# Shaping a nanobody against an Alkalibacter CxxC motif-containing protein

How does a binder grip a surface where long, positively charged side chains lie among small nonpolar patches and exposed backbone? Arginine and lysine offer both a charged tip and a hydrocarbon stem, and any polar group that the binder covers needs a partner to replace water. This is the problem posed by a site on the CxxC motif-containing protein from Alkalibacter.

Target sequence: MGEIKKYTCVVCPKGCSLLVEKTKDEIIVTGQKCPRGVVYGKTEMTDPRRVITSTVAVAGGKEPITSVKTTAGVPKAQIFDVMSTINSVHLKSPCKRGDVIIKNINGTGADLVVTRSC

Starting nanobody (VHH): QVQLVESGGGSVQAGGSLRLSCAASGSLEYIGFMGWFRQAPGKEREGVAALDIFDGTTYYADSVKGRFTVSLDNAKNTVYLQMNSLKPEDTALYYCAAADPLAEPGIDEVNYRYWGQGTQVTVSA

Predicted starting complex, target first:
Amino acid sequence: MGEIKKYTCVVCPKGCSLLVEKTKDEIIVTGQKCPRGVVYGKTEMTDPRRVITSTVAVAGGKEPITSVKTTAGVPKAQIFDVMSTINSVHLKSPCKRGDVIIKNINGTGADLVVTRSC
Amino acid sequence: QVQLVESGGGSVQAGGSLRLSCAASGSLEYIGFMGWFRQAPGKEREGVAALDIFDGTTYYADSVKGRFTVSLDNAKNTVYLQMNSLKPEDTALYYCAAADPLAEPGIDEVNYRYWGQGTQVTVSA
């Protein structure tokens, strides 16, 4: 039979216990209470991703930092590389919530955006 | 890759109606929410309405509740924004956007990854 793993779904507060079975032709998810549990289980089994939230340096603003996030999950295996890129960012005031700092950061398909105007 | 193309913008007198369309194409499995955002001249972009593709849950800015309705045509992969009782303050460039299936729900632009080019809506007094 195929590979089977258990995950705790973090999409909602209920924390469903998912069973994910990967066979040669398909991935089957059970234990979910909503359709997003299926997406979560399949993603965790094949290409786990994480949204990154962090801070970056700001010159000329009221505060020396502001907050940033990725617009989508980046591959878990690339988190350290993406964090290295984020840590090199130096913004200049003014900046606005929603501003794209880096498009397609590290080739992940996610953008790095400002989450607090500075 | 997801591409979003807006249409249906134009000019209308206050009290009138318009319907915006946003056709999605490409890798549609990466879409869990579709939403509408707008930016008036000299103002920051703001969320207007959004729809959860999985269960149909809708989200609206307070300023448009009761006047705007977001809906989905699954067969055409198209989301609509029906705008009724339009006011001059609704004048803006309207953008369609899409977020991943696991994104935070709602109308916060920082969670939206794919964006259209925008369509202009002008409401004259």
């Amino acid at each position: 039979m195929g590979e089977i793993k258990k995950y705790t779904c973090v999409v909602c507060p209920k924390g469903c216990s998912l069973l994910v079975e990967k066979t040669k032709d398909e991935i089957i998810v059970t234990g979910q209470k909503c359709p997003r549990g299926v997406v979560y289980g399949k993603t965790e089994m094949t290409d786990p991703r994480r949204v990154i939230t962090s801070t970056v340096a700001v010159a000329g603003g009221k505060e020396p930092i502001t907050s940033v996030k990725t617009t989508a999950g980046v591959p878990k295996a690339q988190i350290f590389d993406v964090m290295s890129t984020i840590n090199s960012v130096h913004l200049k005031s003014p900046c606005k919530r929603g501003d794209v700092i880096i498009k397609n950061i590290n080739g992940t398909g996610a953008d790095l955006v400002v989450t607090r105007s500075c | 890759q997801v591409q979003l193309v807006e249409s249906g913008g134009g000019s209308v007198q206050a009290g009138g109606s318009l319907r915006l369309s946003c056709a999605a194409s490409g890798s549609l499995e990466y879409i869990g929410f579709m939403g509408w955002f707008r930016q008036a001249p000299g103002k920051e972009r703001e969320g207007v309405a959004a729809l959860d593709i999985f269960d149909g849950t809708t989200y609206y800015a307070d300023s448009v509740k009761g006047r705007f309705t977001v809906s989905l045509d699954n067969a055409k992969n198209t989301v609509y924004l029906q705008m009724n009782s339009l006011k001059p303050e609704d004048t803006a460039l309207y953008y369609c956007a899409a977020a991943d299936p696991l994104a935070e729900p709602g109308i916060d632009e920082v969670n939206y990854r794919y964006w259209g080019q925008g369509t202009q809506v002008t409401v004259s007094a």

Every structure and every effect on binding described here comes from prediction, and none has been measured. Numbering runs sequentially along each chain and follows no antibody scheme. All edits are in the binder, and each candidate is made from and compared with the parent, the best design so far.

## CDR3 and CDR1, from the target's helix to its strands

What happens when p.Asp100Ser and p.Pro101Asp move an acid one step along CDR3? Asp100 only grazes target Ala72, while Pro101 rests on target Val39 and shares a backbone hydrogen bond with target Arg36. The candidate scores far below the parent. It has no reliable pose, so contacts cannot explain the result, though a carboxylate may be a poor substitute for a nonpolar ring beside valine.

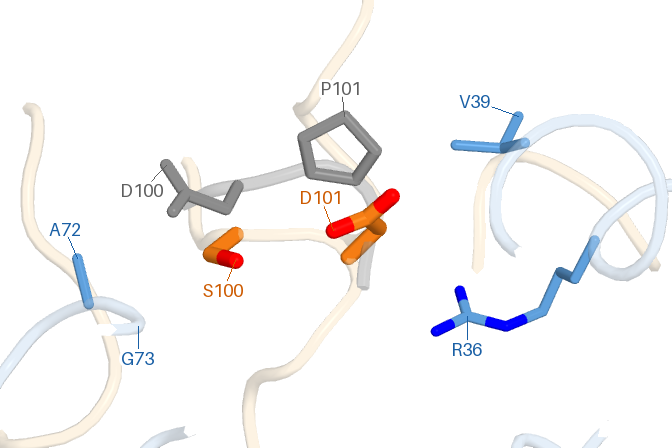
Edits p.Asp100Ser and p.Pro101Asp are shown near target Arg36, Val39, Ala72 and Gly73, with old side chains gray, new ones orange and target residues blue. Throughout, dashed lines are the polar contacts of just the one model drawn; only those that persist from model to model count as bonds in the text.

How do p.Gly32Glu and p.Asn111Thr fare? Gly32 in CDR1 has a backbone hydrogen bond with target Arg36, and Asn111 in CDR3 hydrogen-bonds to target Lys69. The pair is expected to hurt greatly, and the binder cannot be placed with confidence. Glutamate may crowd the space that glycine leaves, or threonine may fall short of the lysine.

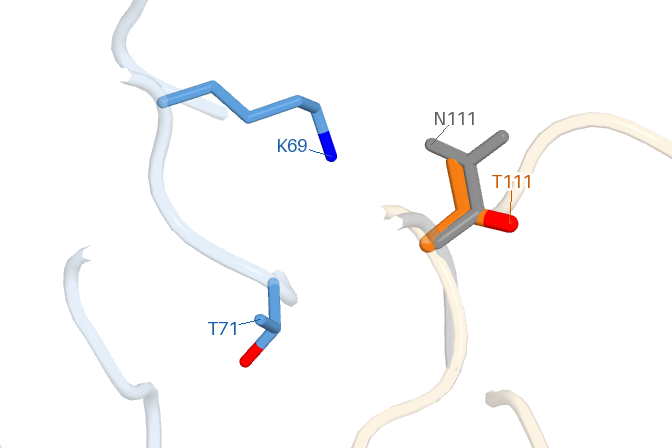
Edit p.Asn111Thr appears beside target Lys69 and Thr71, with the candidate laid onto the parent's pose.

What about p.Pro101Phe with p.Tyr112Ile? Pro101 meets Arg36 and Val39 on the target's helix, and Tyr112 just brushes target Thr71. This candidate scores above the parent and takes its place. Phe101 lies against target Val11, Val39, Tyr40 and Thr43, while Ile112 stays peripheral. Binder Asp100 now meets target Ala72 and hydrogen-bonds to the Gly73 backbone, and binder Leu102 trades target Val39 for Arg49, although CDR1 loses its contacts with Arg36. The aromatic ring probably covers a nonpolar patch too broad for proline, but neither edit is tested alone.

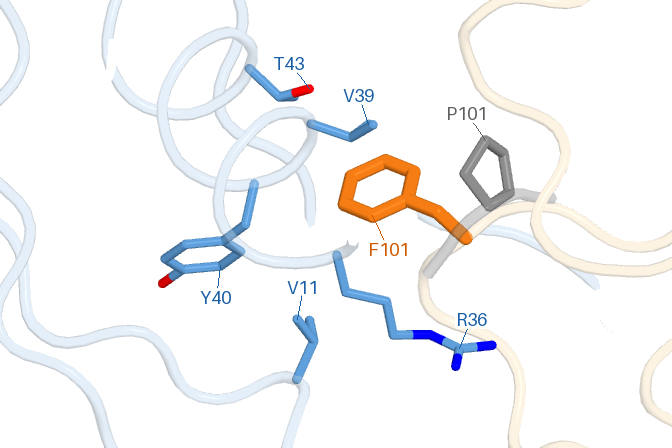
Edit p.Pro101Phe is shown among target Val11, Arg36, Val39, Tyr40 and Thr43.

## The later part of CDR3 and target Arg97

How does the new parent respond to p.Asp108Leu and p.Ile112Ala? Asp108 forms a salt bridge with target Arg97, whereas Ile112 hardly reaches target Thr71. The result scores far below the parent. Leu108 finds no stable partner, Ala112 remains marginal, and binder Glu109 and Val110 lose contact with target Gly98 and Val113, respectively. The salt bridge plausibly holds this stretch of loop in place, though shrinking residue 112 could also matter.

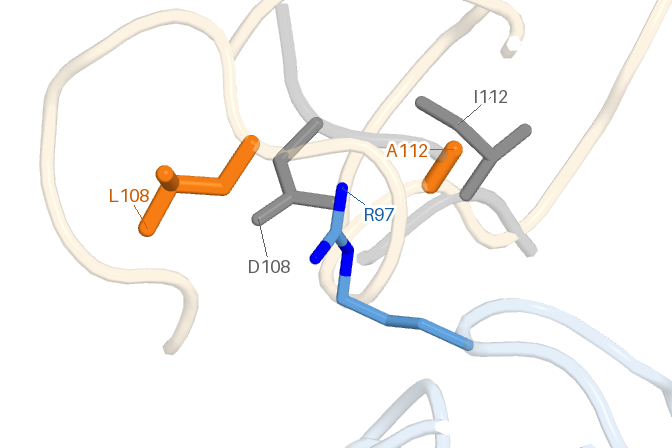
Edits p.Asp108Leu and p.Ile112Ala are drawn with target Arg97.

What follows from p.Val110Ile and p.Arg113Gln? Val110 sits against target Lys69, Arg97, Val113 and Thr115, with a backbone hydrogen bond to Lys69. Binder Arg113 touches target Ala72 and bonds to the target's Gly109 backbone, but also lies near target Arg49. These edits are expected to help, and both carry forward. The packing and hydrogen bonds survive, the close approach of two positive charges disappears, and binder Leu102 gains contact with target Tyr40. Less repulsion, a fuller fit from isoleucine's extra carbon, or both could account for the gain.

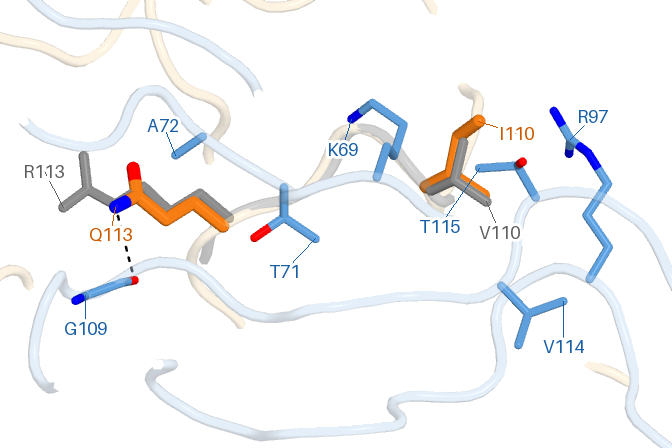
Edits p.Val110Ile and p.Arg113Gln appear with target Lys69, Ala72, Arg97, Gly109 and Thr115.

Where do p.Ile107Leu and p.Glu109Asn lead? Ile107 has no lasting contact with the target, and Glu109 leans on target Gly98. The candidate scores about level with the parent, which is retained. Leu107 is also unengaged, and Asn109 only skims target Arg97 and Gly98, suggesting that the charge at binder position 109 contributes little.

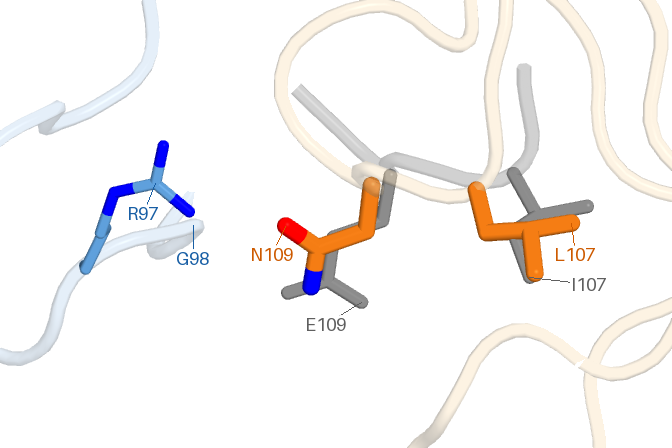
Edits p.Glu109Asn and p.Ile107Leu are shown with target Arg97 and Gly98.

What do two new charges, p.Phe33Glu and p.Ile110Arg, do? Phe33 in CDR1 has no steady partner in this parent, while Ile110 nestles among target Lys69, Arg97, Val113 and Thr115. Together they are expected to hurt badly. Arg110 keeps the backbone bond but stops packing against Lys69 and Val113, and it brings a positive charge close to Arg97. Binder Asp100 also loses its bond to target Gly73. Repulsion and poorer fit are likely causes, although Glu33, still without a target partner, might disturb the nanobody's own packing.

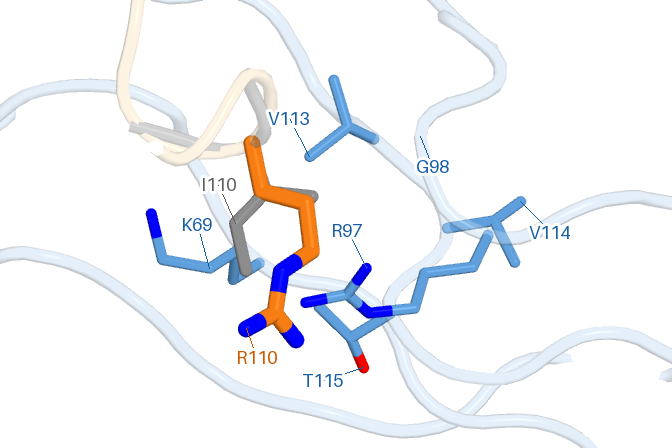
Edit p.Ile110Arg is drawn among target Lys69, Arg97, Val113 and Thr115.

## Contacts along the length of CDR3

How do p.Phe101Thr and p.Gln113Lys compare with the parent? Phe101 spans target Val11, Val39, Tyr40 and Thr43 and here has a backbone bond to Arg36. Gln113 touches target Ala72 and bonds to the backbone of target Gly109. The candidate scores far below the parent. Threonine scarcely reaches the helical patch, while lysine loses the hydrogen bond and puts positive charge back near target Arg49. Either change could be costly.

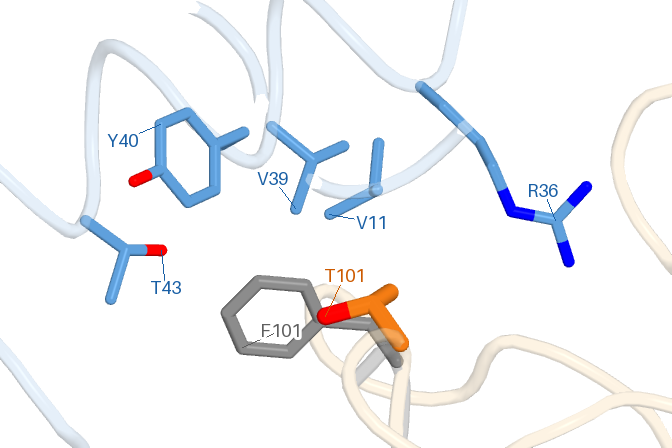
Edit p.Phe101Thr appears against target Val11, Arg36, Val39, Tyr40 and Thr43.

What is the effect of combining p.Gly32Ala, p.Ile53Val and p.Glu109Asn? Gly32 now only grazes target Arg36, Ile53 in CDR2 has no consistent target contact, and Glu109 touches target Gly98. Essentially no change is expected, so the parent stays. Ala32 and Asn109 make only glancing contacts and Val53 no steady one, while binder Leu102 picks up target Arg50. These positions seem to tolerate modest substitutions.

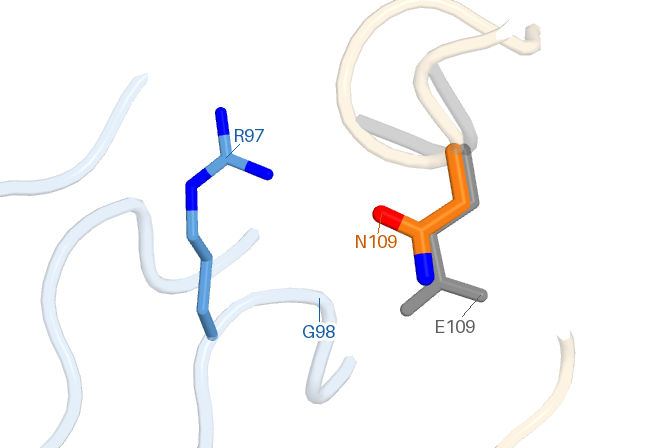
Edit p.Glu109Asn is shown beside target Arg97 and Gly98.

What if p.Glu109Thr accompanies p.Asn111Leu? Glu109 rests on target Gly98, and Asn111 hydrogen-bonds to target Lys69. This combination is expected to hurt substantially. Leu111 presses against target Lys69 and Thr71 but has no side-chain group to accept the bond, and Thr109 loses steady contact. Further away, binder Glu44, Asp100 and Leu102 lose contacts with target Lys96, Gly73 and Tyr40, respectively. Covering a lysine while removing its polar partner may cost more than the new packing returns.

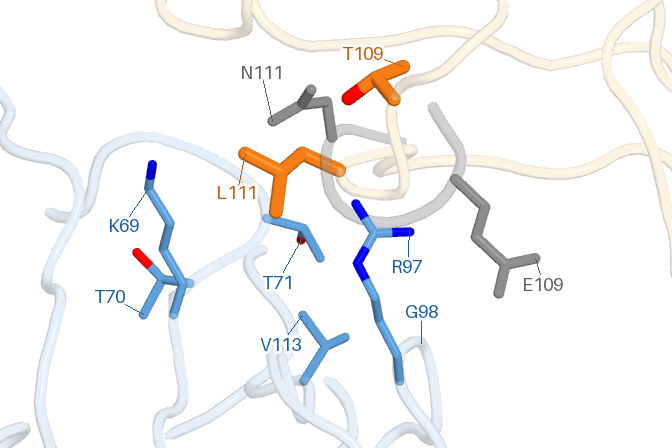
Edits p.Asn111Leu and p.Glu109Thr are drawn with target Lys69, Thr71, Arg97 and Gly98.

And p.Asp100Thr with p.Asn111Asp? Asp100 engages target Ala72 and the Gly73 backbone, and Asn111 is the neutral partner of target Lys69. The candidate scores far below the parent. Asp111 forms a salt bridge with Lys69, but Thr100 loses the backbone bond and only brushes Ala72. That loss may dominate, or stripping water from the new carboxylate may be expensive. An added salt bridge does not guarantee stronger predicted binding.

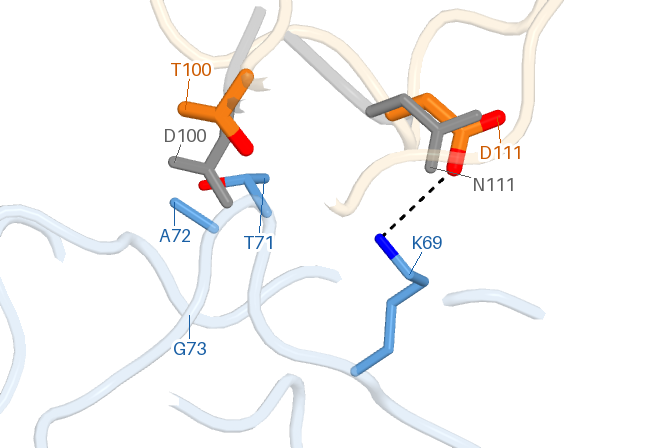
Edits p.Asp100Thr and p.Asn111Asp appear with target Lys69, Thr71, Ala72 and Gly73.

What comes of p.Asp100Asn and p.Gln113Arg? Both old residues touch target Ala72, and they bond to the target backbone at Gly73 and Gly109, respectively. The edits are expected to hurt severely, and no trustworthy pose emerges to show why. Earlier parents dock with Arg113, so suspicion falls on removing the charge at position 100, alone or combined with the returning arginine.

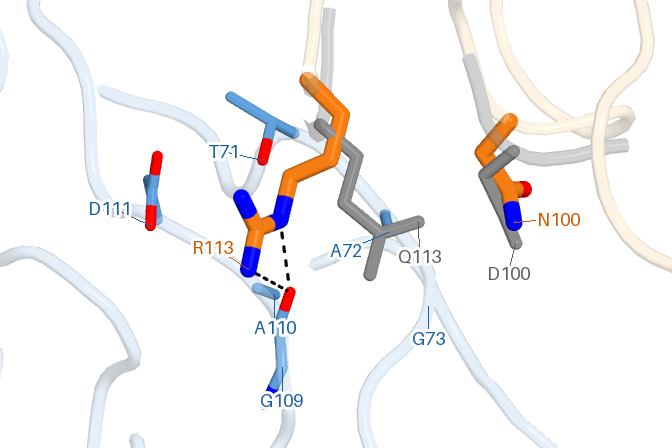
Edits p.Gln113Arg and p.Asp100Asn are shown near target Thr71, Ala72, Gly73 and Gly109.

## CDR1 beside target Arg36 and Arg49

How does the set p.Gly32Ala, p.Thr57Ser and p.Glu109Asn perform? Gly32 lightly touches target Arg36, Thr57 in CDR2 has no regular target partner, and Glu109 meets target Gly98. It scores roughly even with the parent and is not kept. Ala32 and Asn109 touch only lightly, and Ser57 remains unengaged. Binder Tyr30 gains target Val39 as binder Leu102 loses target Tyr40, shifts that may be minor or may cancel.

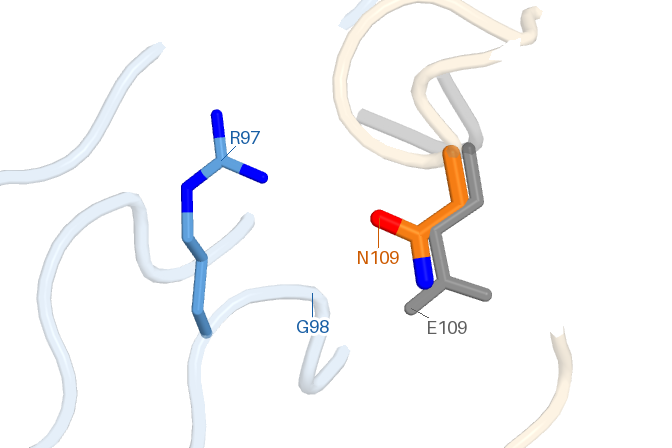
Edit p.Glu109Asn is drawn next to target Arg97 and Gly98.

What happens with p.Tyr30Glu and p.Phe101Gln? Tyr30 skims target Thr43 and Arg49, while Phe101 covers the patch around target Val39. This candidate scores far below the parent. Gln101 keeps the backbone bond to target Arg36 but none of the ring's packing, and Glu30 finds no stable partner despite the nearby arginine. Binder Asp100 also loses its bond to target Gly73. As with threonine at position 101, reduced nonpolar coverage is a likely contributor.

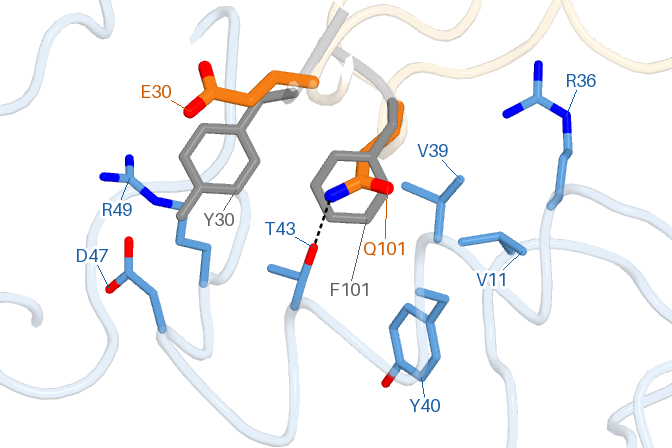
Edits p.Phe101Gln and p.Tyr30Glu appear with target Val11, Arg36, Val39, Tyr40, Thr43 and Arg49.

What do p.Tyr30Leu, p.Gly32Ala and p.Ile107Leu do together? Tyr30 just reaches target Thr43 and Arg49, Gly32 grazes target Arg36, and Ile107 makes no steady contact. They are expected to help, and all three are kept. Leu30 settles against Arg49 and Ala32 against Arg36, while Leu107 stays unengaged. Target Arg36 also gains packing from binder Phe33 and a backbone bond with binder Ala103, but loses its salt bridge to binder Asp52. Nonpolar side chains probably suit the arginine stems. Because the edits at 32 and 107 also occur in candidates that score level, Leu30 may be decisive, though it could depend on its companions.

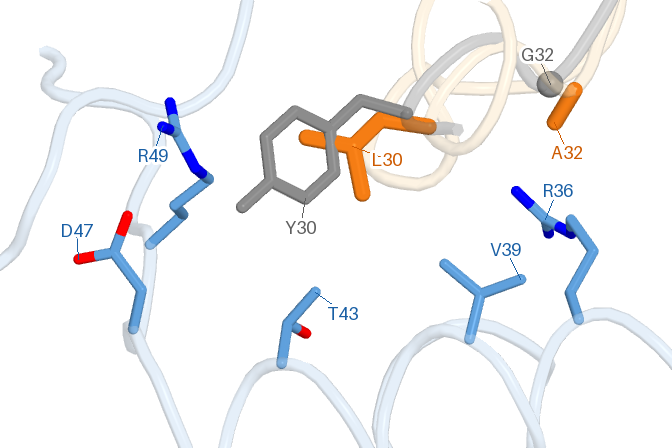
Edits p.Tyr30Leu and p.Gly32Ala are shown with target Arg36, Val39, Thr43, Asp47 and Arg49.

## The whole interface

The best design is this last candidate, which carries p.Tyr30Leu, p.Gly32Ala, p.Pro101Phe, p.Ile107Leu, p.Val110Ile, p.Tyr112Ile and p.Arg113Gln. It scores far above the starting nanobody, and its interface is predicted with confidence.

Final sequence: QVQLVESGGGSVQAGGSLRLSCAASGSLELIAFMGWFRQAPGKEREGVAALDIFDGTTYYADSVKGRFTVSLDNAKNTVYLQMNSLKPEDTALYYCAAADFLAEPGLDEINIQYWGQGTQVTVSA

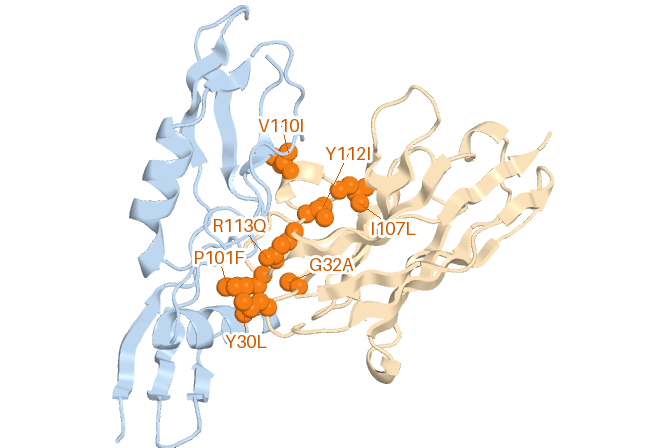
The whole final complex is shown with the target pale blue, the binder pale orange and side chains that differ from the start as orange spheres.

What does this target want from a binder? Since the edits always come in groups, preferences at single positions are inferences. The predictions favor two nonpolar anchors in CDR3: an aromatic ring at 101 over target Val11, Val39, Tyr40 and Thr43, and a branched aliphatic side chain at 110 against the target's strands. Around them, binder Leu30 and Leu102 cover target Arg49, and binder Ala32, Phe33 and Phe54 meet target Arg36.

The predictions also favor specific polar partners: aspartate at 100 for the target's Gly73 backbone, aspartate at 108 for target Arg97, asparagine at 111 for target Lys69, and neutral glutamine at 113 for the target's Gly109 backbone. Binder positions 53, 57, 107 and 109 appear to accept mild changes. The predictions weigh against small or polar side chains at 101, positive charge at 110 or 113, replacing Asp100, Asp108 or Asn111, and adding acids simply because the site is rich in arginine and lysine.